Researcher: The target is a C2 domain-containing protein from Sauria. The site mixes acidic loops with hydrophobic side chains, so how does a nanobody satisfy the charges while covering the greasy parts?

The target sequence is: MIPNHGKLNLALKFIPAGSEEPGLPPTGELHMWVKNAENLVPRWGTTVDAFVQCYILPDDIKLSRQKTRIVKKNLNPTFNHTMVYDGFELKDLAEACAEFTVWHRETFSKHQLGGIRLSLGTGNSYGLQVPWMDSTEEERHTWEMVFKHPQQWVEATLPLRTNLTLRTSS

The starting nanobody is: QVQLVESGGGLVQAGGSLRLSCAASGFDFSIRRMAWYRQAPGKEREWVAAIAPAFGWIKYADSVKGRFTISRDNAKNTVYLQMNSLKPEDTAVYYCYVKIEGLYWGQGTQVTVSA

Backbone model:
Amino acid sequence: MIPNHGKLNLALKFIPAGSEEPGLPPTGELHMWVKNAENLVPRWGTTVDAFVQCYILPDDIKLSRQKTRIVKKNLNPTFNHTMVYDGFELKDLAEACAEFTVWHRETFSKHQLGGIRLSLGTGNSYGLQVPWMDSTEEERHTWEMVFKHPQQWVEATLPLRTNLTLRTSS
Amino acid sequence: QVQLVESGGGLVQAGGSLRLSCAASGFDFSIRRMAWYRQAPGKEREWVAAIAPAFGWIKYADSVKGRFTISRDNAKNTVYLQMNSLKPEDTAVYYCYVKIEGLYWGQGTQVTVSA
């Protein structure tokens, strides 16, 4: 039996540094277009109120979180939401992970339906061994193409998974 | 209507401390890199510190490393500059800065460090 938790349809683009005021170290922008999800699997009942959350790891102080609006009662929600992360040097792409998770929102809680992790999958970030560099082959390929094609949208439709390694060891 | 409003400046003796705040509105603060610049009388505006929303990316000009600390609070849309061990050479108007579709500056807050 092959697990099926739905798919997330994305496009990513890295825009290298442009002009700045003198003295400020140059950085680029990472644009992540969250288009839609497909065939989401409800935890209960027959539908979900879905939203997508993104972190750029490492993020020990949770500065990087961005999320879409909630799309109610839809197993194939369209978000059409672009998340922008400023301050991204090209070398940081080799050390970072874009973690997207899809959630079902209830009145007082939320429940994760699945996720993906876009990274080089090296197991290391800025000289430290990290558990969240657990990208699959498809996830690694998508991230690699973002590096190889700056200023171009790299499209991907990725299966959501429920086996993301916990971010912290304890 | 991007707005950056600095506060916390004032007069302080050398060796003292001040904490500057910059309240931001009119854009998505949580995804933007923020910076502090300063301008002393008769001098060009110079970069002081910057903080990105991710990676613990924080940078300082050499003249302030070890004395100044930049931080941000995304819940309050505010960036801070903690200035310790102040010197007369730190006397300047301090400006908050962000780049979006254009370059945006606050009105500045005066910091005066007396000998």
């Amino acid at each position: 039996m092959i697990p099926n938790h739905g798919k997330l349809n994305l496009a990513l683009k890295f825009i290298p540094a442009g002009s700045e005021e003198p003295g400020l170290p140059p950085t680029g922008e990472l644009h992540m277009w969250v288009k839609n999800a497909e065939n989401l699997v409800p935890r209960w009942g027959t539908t979900v109120d879905a939203f997508v959350q993104c972190y750029i790891l490492p993020d020990d102080i949770k500065l990087s979180r961005q999320k879409t609006r909630i799309v109610k009662k839809n197993l194939n929600p369209t978000f059409n939401h672009t998340m922008v992360y400023d301050g991204f040097e090209l070398k940081d792409l080799a050390e970072a992970c874009a973690e997207f998770t899809v959630w079902h929102r209830e009145t007082f809680s939320k429940h994760q339906l699945g996720g993906i992790r876009l990274s080089l999958g090296t197991g290391n970030s800025y000289g430290l061994q990290v558990p969240w560099m657990d990208s699959t082959e498809e996830e690694r390929h998508t991230w690699e193409m973002v590096f190889k094609h700056p200023q171009q949208w790299v499209e991907a439709t990725l299966p959501l998974r429920t086996n993301l390694t916990l971010r912290t060891s304890s | 209507q991007v707005q950056l409003v600095e506060s916390g400046g004032g007069l302080v003796q050398a060796g003292g401390s001040l904490r500057l705040s910059c309240a931001a509105s009119g854009f998505d603060f949580s995804i933007r890199r923020m910076a502090w610049y300063r301008q002393a009388p008769g001098k060009e505006r110079e970069w002081v510190a910057a903080i990105a929303p991710a990676f613990g990316w924080i940078k300082y000009a050499d003249s302030v490393k070890g004395r100044f600390t930049i931080s941000r609070d995304n819940a309050k849309n505010t960036v801070y500059l903690q200035m310790n061990s102040l010197k007369p050479e730190d006397t300047a108007v301090y400006y908050c800065y962000v780049k979006i579709e254009g370059l945006y500056w606050g009105q500045g807050t005066q910091v005066t460090v007396s000998a």

Modeller: Every structure and binding outcome here comes from a model, and none is measured. Numbering runs sequentially along each chain, not by an antibody scheme. Mutations are always in the binder, and the starting design is the current lead.

Researcher: Is the Arg33Asp+Lys99Ala mutant worse at binding than the current lead?

Modeller: Yes, it is predicted to be worse. In CDR1, Arg33 forms a salt bridge with target Glu20 and hydrogen bonds with Pro25, Thr27 and Asp86. In CDR3, Lys99 bonds to the target's Ser19 backbone. The mutant has no reliable pose, plausibly because it removes positive charge and adds negative charge beside an acidic loop.

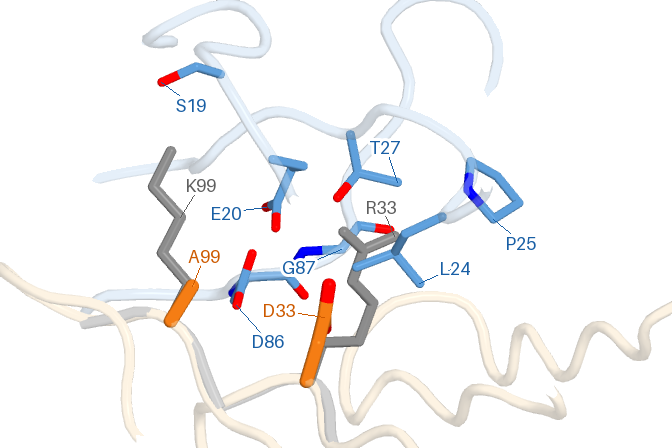
Arg33Asp+Lys99Ala overlaid on the earlier pose near target Ser19, Glu20 and Asp86, with old side chains gray, new ones orange and target residues blue. Dashes in these pictures mark polar contacts in a single prediction; the description keeps to bonds found in a majority of the models.

Researcher: I'm deciding whether to order Ala52Asn+Phe55Ile+Lys59Tyr. Does it bind better or worse?

Modeller: Far worse, by prediction, with no dependable placement. All three sit in CDR2. Ala52 only grazes the target, Lys59 rests on its Pro25, and Phe55 fills a hydrophobic patch around its Ile56, Phe88 and Ala96. Isoleucine may fit that patch poorly, but the effects can't be separated.

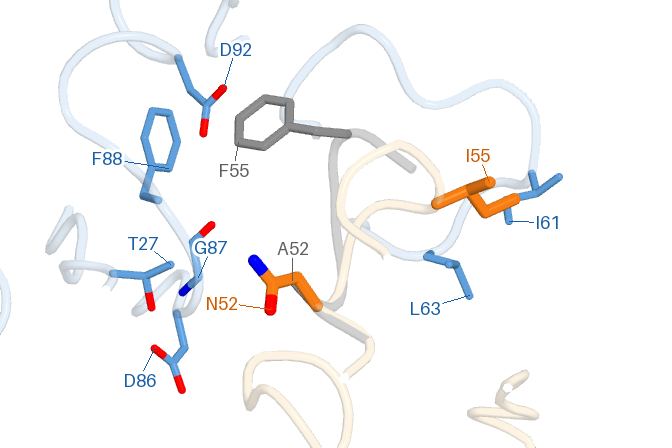
Phe55Ile and Ala52Asn overlaid on the earlier pose near target Leu63, Gly87 and Phe88.

Researcher: True or false: Ile31Thr+Arg32Gly+Arg33His strengthens binding.

Modeller: False; predicted binding gets much weaker. In the lead's CDR1, Ile31 lies against target Gln66 and Val84, while Arg32 pairs with target Glu29. The mutant's position is uncertain, and losing both arginines probably leaves acidic groups without partners.

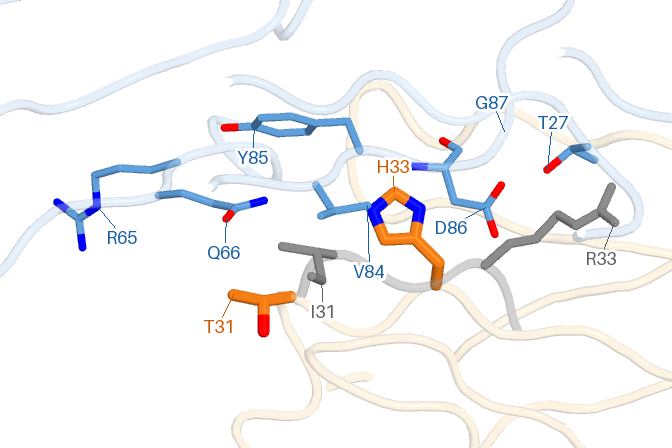
Arg33His and Ile31Thr with target Thr27, Gln66, Val84 and Asp86.

Researcher: Is Arg32Asn+Arg33His a stronger binder than the current lead?

Modeller: No, it is modelled as far weaker, again without a settled pose, even with Ile31 retained. Asparagine is neutral and histidine mostly so, making them unlikely substitutes in the salt bridges to target Glu29 and Glu20.

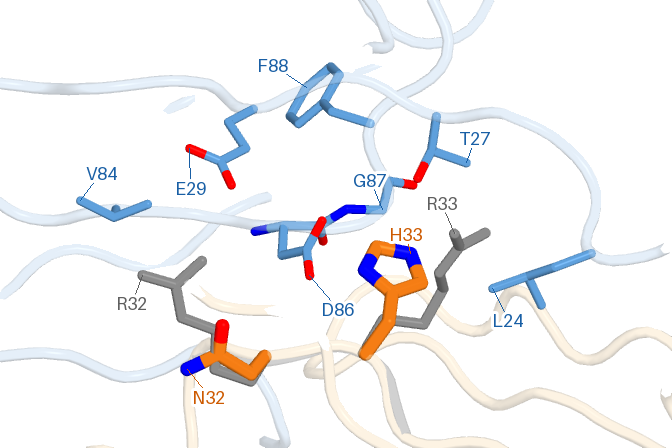
Arg33His and Arg32Asn overlaid on the earlier pose near target Thr27, Glu29 and Asp86.

Researcher: Were the binder to carry Ile31Ala+Pro53Arg+Trp57Ser, how would it fare?

Modeller: Likely far worse, with no trustworthy pose. In CDR2, Pro53 hardly meets the target, but Trp57 covers its Pro25 and Thr27 and hydrogen bonds to Glu89. Serine cannot cover that much surface, though shrinking Ile31 or replacing the rigid proline could also matter.

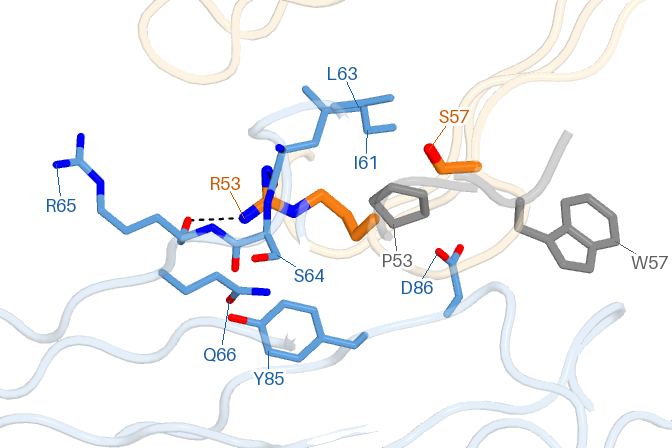
Pro53Arg and Trp57Ser, with target Leu63, Gln66 and Asp86 drawn.

Researcher: Does Arg33Asn+Ala52Ile bind worse than the current lead?

Modeller: Yes, far worse in the prediction, and it cannot be placed reliably. Asparagine lacks the reach and charge that Arg33 offers target Glu20. Isoleucine may also crowd the spot where Ala52 skims target Leu63 and Gly87.

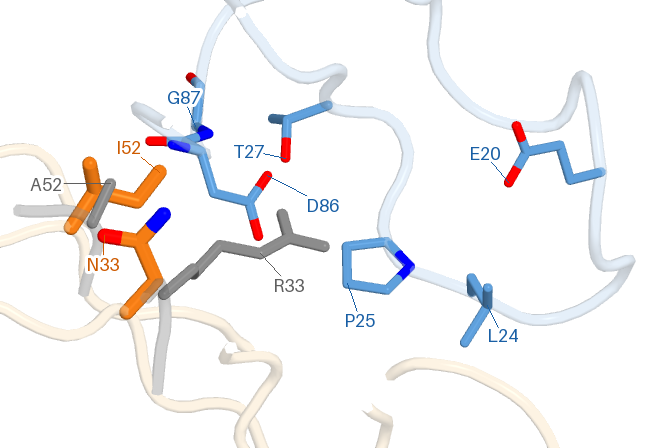
Arg33Asn and Ala52Ile with target Glu20, Thr27, Asp86 and Gly87.

Researcher: If I order Ile31Ser+Arg33Lys, should I expect better or worse binding?

Modeller: Better; predicted binding improves greatly, and this becomes the current lead. Ser31 gives up isoleucine's contact with target Gln66, keeps the backbone bond to Asp86 and adds a hydrogen bond to the Val84 backbone. Lys33 still bonds to target Thr27 and Asp86, but pairs with Glu21 instead of Glu20. A small hydrogen-bond donor beside the target strand and a flexible cation beside its loop seem to suit the site, though neither is tested alone.

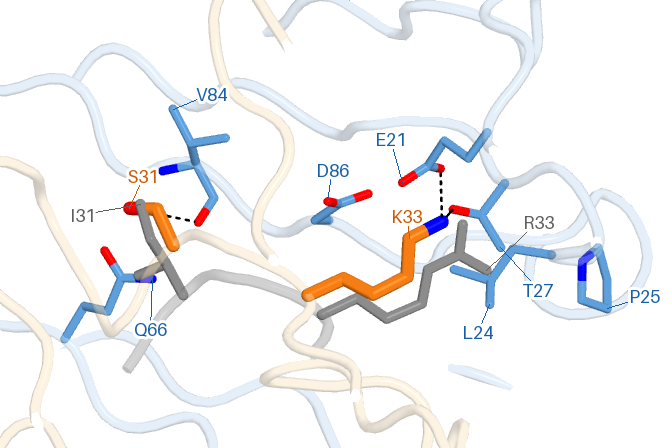
Arg33Lys and Ile31Ser with target Glu21, Thr27, Val84 and Asp86.

Researcher: True or false: Phe55Leu+Gly56Gln+Leu103Lys strengthens binding.

Modeller: True, predicted binding improves, and all three carry forward in the current lead. In CDR3, Leu103 only brushes target Pro22, whereas Lys103 forms a salt bridge with Glu21, and the binder's Lys33 returns to target Glu20. Giving each glutamate a partner may explain the gain. Leu55 touches less than phenylalanine but retains target Ile56, Phe88, Asp92 and Ala96. Gln56 makes only glancing contact where glycine had no steady one.

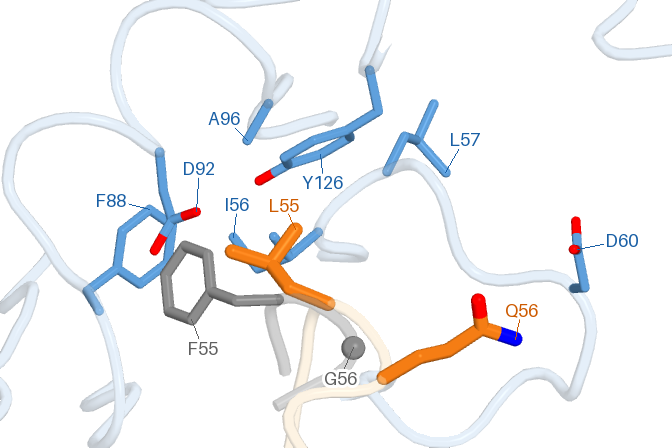
Phe55Leu and Gly56Gln with target Ile56, Asp60, Phe88 and Ala96.

Researcher: Is Leu55Phe+Tyr97Trp a stronger binder?

Modeller: No, it is computed to be far weaker, with no credible pose. In CDR3, Tyr97 nestles against target Glu21 and Leu24, where tryptophan may be too bulky. Phe55 is accommodated in earlier leads, which casts suspicion on Trp97 without isolating it.

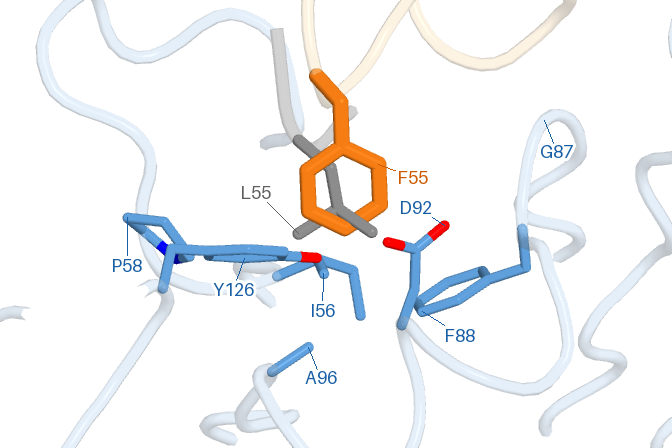
Leu55Phe with target Ile56, Phe88, Asp92 and Ala96.

Researcher: How would the binder fare carrying Ala54Phe+Tyr97Gln?

Modeller: Likely far worse than the current lead, and the model cannot position it. Ala54 in CDR2 touches target Ile56, and a rigid ring might not fit there. Gln97 also gives up the aromatic face that meets target Leu24.

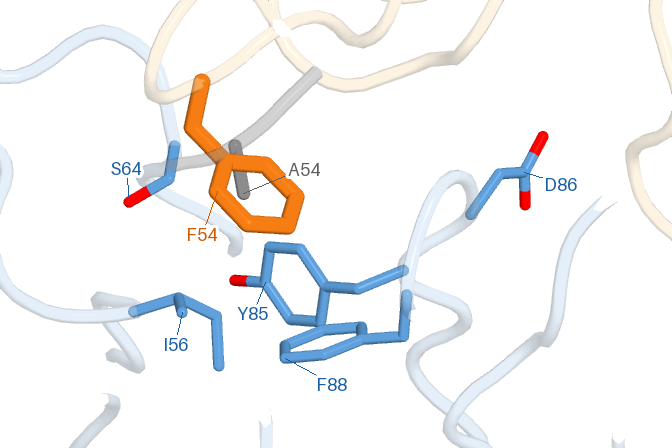
Ala54Phe with target Ile56, Tyr85, Asp86 and Phe88.

Researcher: Is Asp28Glu+Ala54Met worse at binding?

Modeller: No, it is predicted to be better, and becomes the current lead. Met54 extends alanine's contact with target Ile56 across Tyr85, Asp86, Gly87 and Phe88. The binder's Arg32 gains a salt bridge with target Asp86, and its Ser30 a backbone bond to target Gln66. In CDR1, Asp28 scarcely reaches the target and Glu28 has no steady contact, so methionine filling spare hydrophobic space is the likelier cause.

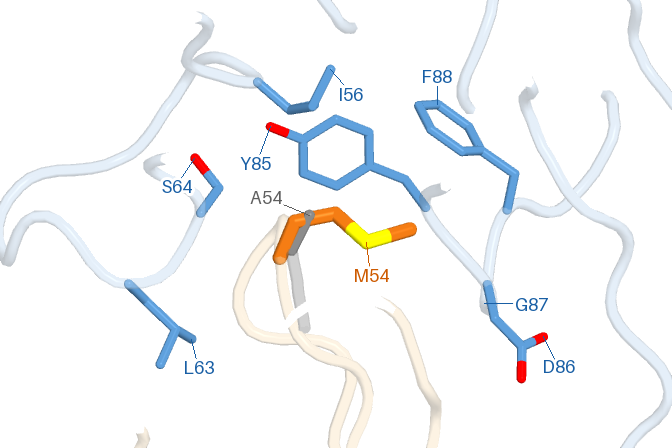
Ala54Met with target Ile56, Tyr85, Gly87 and Phe88.

Researcher: I'm considering ordering Arg32Lys+Met54Ile. Better or worse?

Modeller: Neither; predicted binding is about the same, so the lead stays. Lys32 keeps the salt bridge to target Glu29 but loses the one to Asp86, and Ile54 touches the same target residues as methionine. Preserving charge and hydrophobic coverage appears sufficient for this pair.

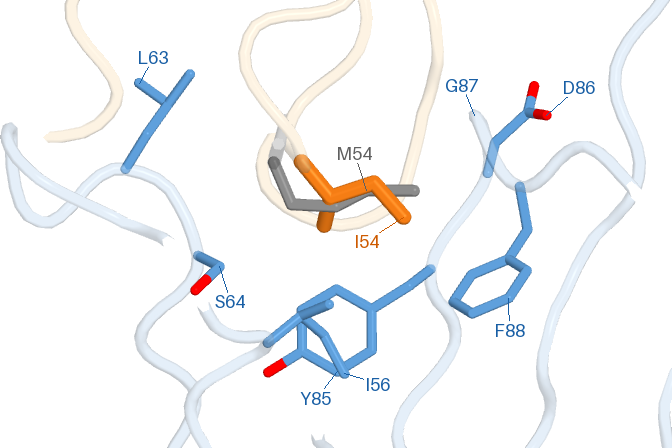
Met54Ile with target Ile56, Tyr85, Gly87 and Phe88.

Researcher: True or false: Ser31Val+Leu55Phe strengthens binding.

Modeller: False; modelled binding gets much weaker. Val31 keeps the backbone bond to target Asp86 but loses serine's bond to Val84, settling against Ser64, Gln66 and Tyr85. Phe55 leaves target Ile56 and reaches Pro58 and Tyr126. The binder's Arg32 also loses its bridge to target Asp86. The interface seems to shift unfavorably, and either mutation could be responsible.

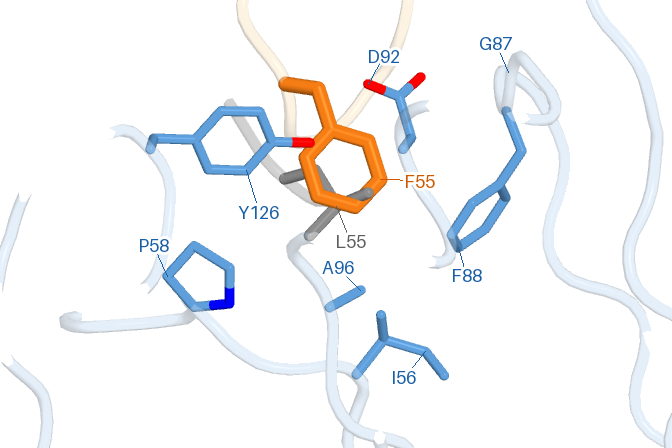
Leu55Phe with target Ile56, Pro58, Phe88 and Tyr126.

Researcher: Is Met54Leu+Tyr97Phe stronger than the current lead?

Modeller: No, far weaker in the prediction, with no firm pose. Both changes are conservative, and the lead's contacts don't explain the drop. Leucine's shape might not suit the space by target Ile56 and Phe88, or the Tyr97 hydroxyl might matter near target Glu21.

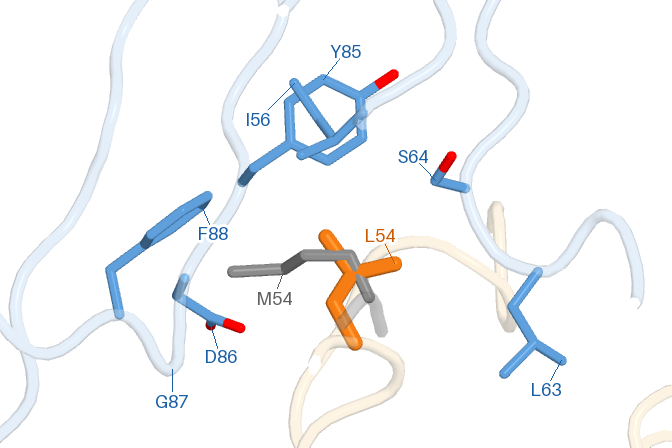
Met54Leu with target Ile56, Tyr85, Asp86 and Phe88.

Researcher: Were it to carry Leu55Val+Trp57Val, how would it compare?

Modeller: Likely far worse, with no convincing placement. Valine has less reach than Leu55 toward target Phe88 and Ala96, and cannot reproduce Trp57's broad face or its bond to target Glu89. CDR2 probably loses too much contact surface.

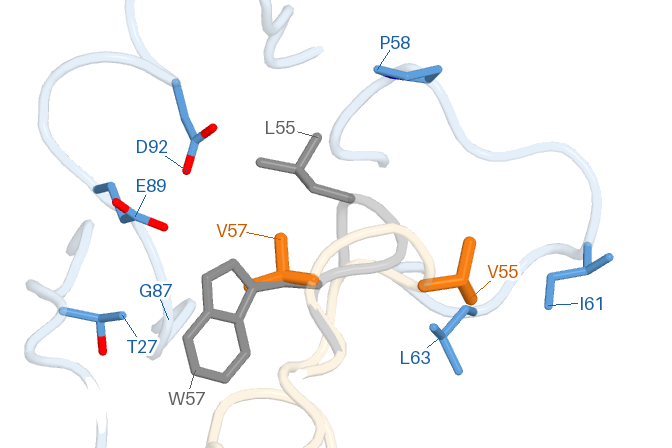
Leu55Val+Trp57Val overlaid on the earlier pose near target Thr27, Pro58, Glu89 and Asp92.

Researcher: Is Ser31Asp+Lys33Tyr worse at binding?

Modeller: Yes, it is predicted to be far worse, and its pose is unresolved. Asp31 would put negative charge near target Asp86 and the Val84 backbone that serine bonds to. Tyr33 cannot keep lysine's salt bridge with target Glu20. Both changes plausibly work against this acidic surface.

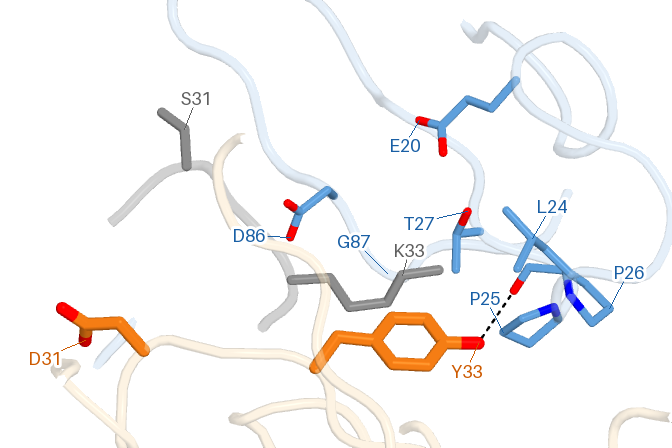
Lys33Tyr and Ser31Asp with target Glu20, Pro25, Thr27 and Asp86.

Researcher: Which design is best overall?

Modeller: The one carrying Asp28Glu+Ile31Ser+Arg33Lys+Ala54Met+Phe55Leu+Gly56Gln+Leu103Lys. It is predicted to bind far better than the start, with a confidently modelled interface.

Its sequence is: QVQLVESGGGLVQAGGSLRLSCAASGFEFSSRKMAWYRQAPGKEREWVAAIAPMLQWIKYADSVKGRFTISRDNAKNTVYLQMNSLKPEDTAVYYCYVKIEGKYWGQGTQVTVSA

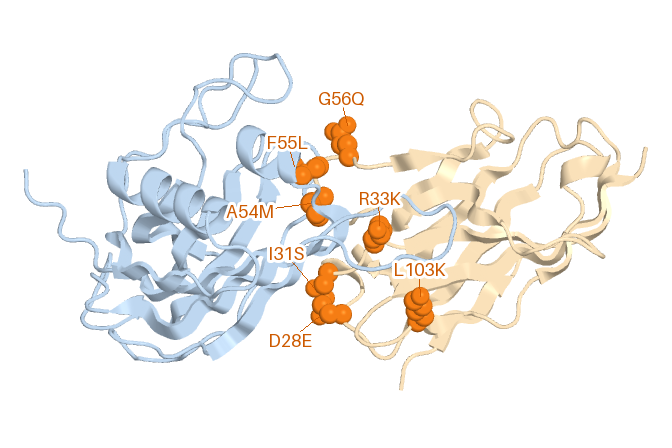
The whole final complex, with the target pale blue, the binder pale orange and side chains that differ from the start as orange spheres.

Researcher: So what does this target want from a binder?

Modeller: The predictions favor cations facing its acids: arginine or lysine at binder position 32 for target Glu29, Lys33 for Glu20 and Lys103 for Glu21. They favor a small hydrogen-bonding serine at 31 beside target Val84, and methionine or isoleucine at 54 with leucine at 55 over target Ile56 and Phe88. The best designs also keep Trp57, Tyr97 and Lys99, plus framework Tyr37, Trp47 and Trp105 along the target loop from Glu21 to Pro25.

The predictions argue against neutral or acidic residues at 33, shrinking Trp57, and replacing Tyr97 even with another aromatic. Every mutant changes several positions at once, so these preferences are inferred from combinations.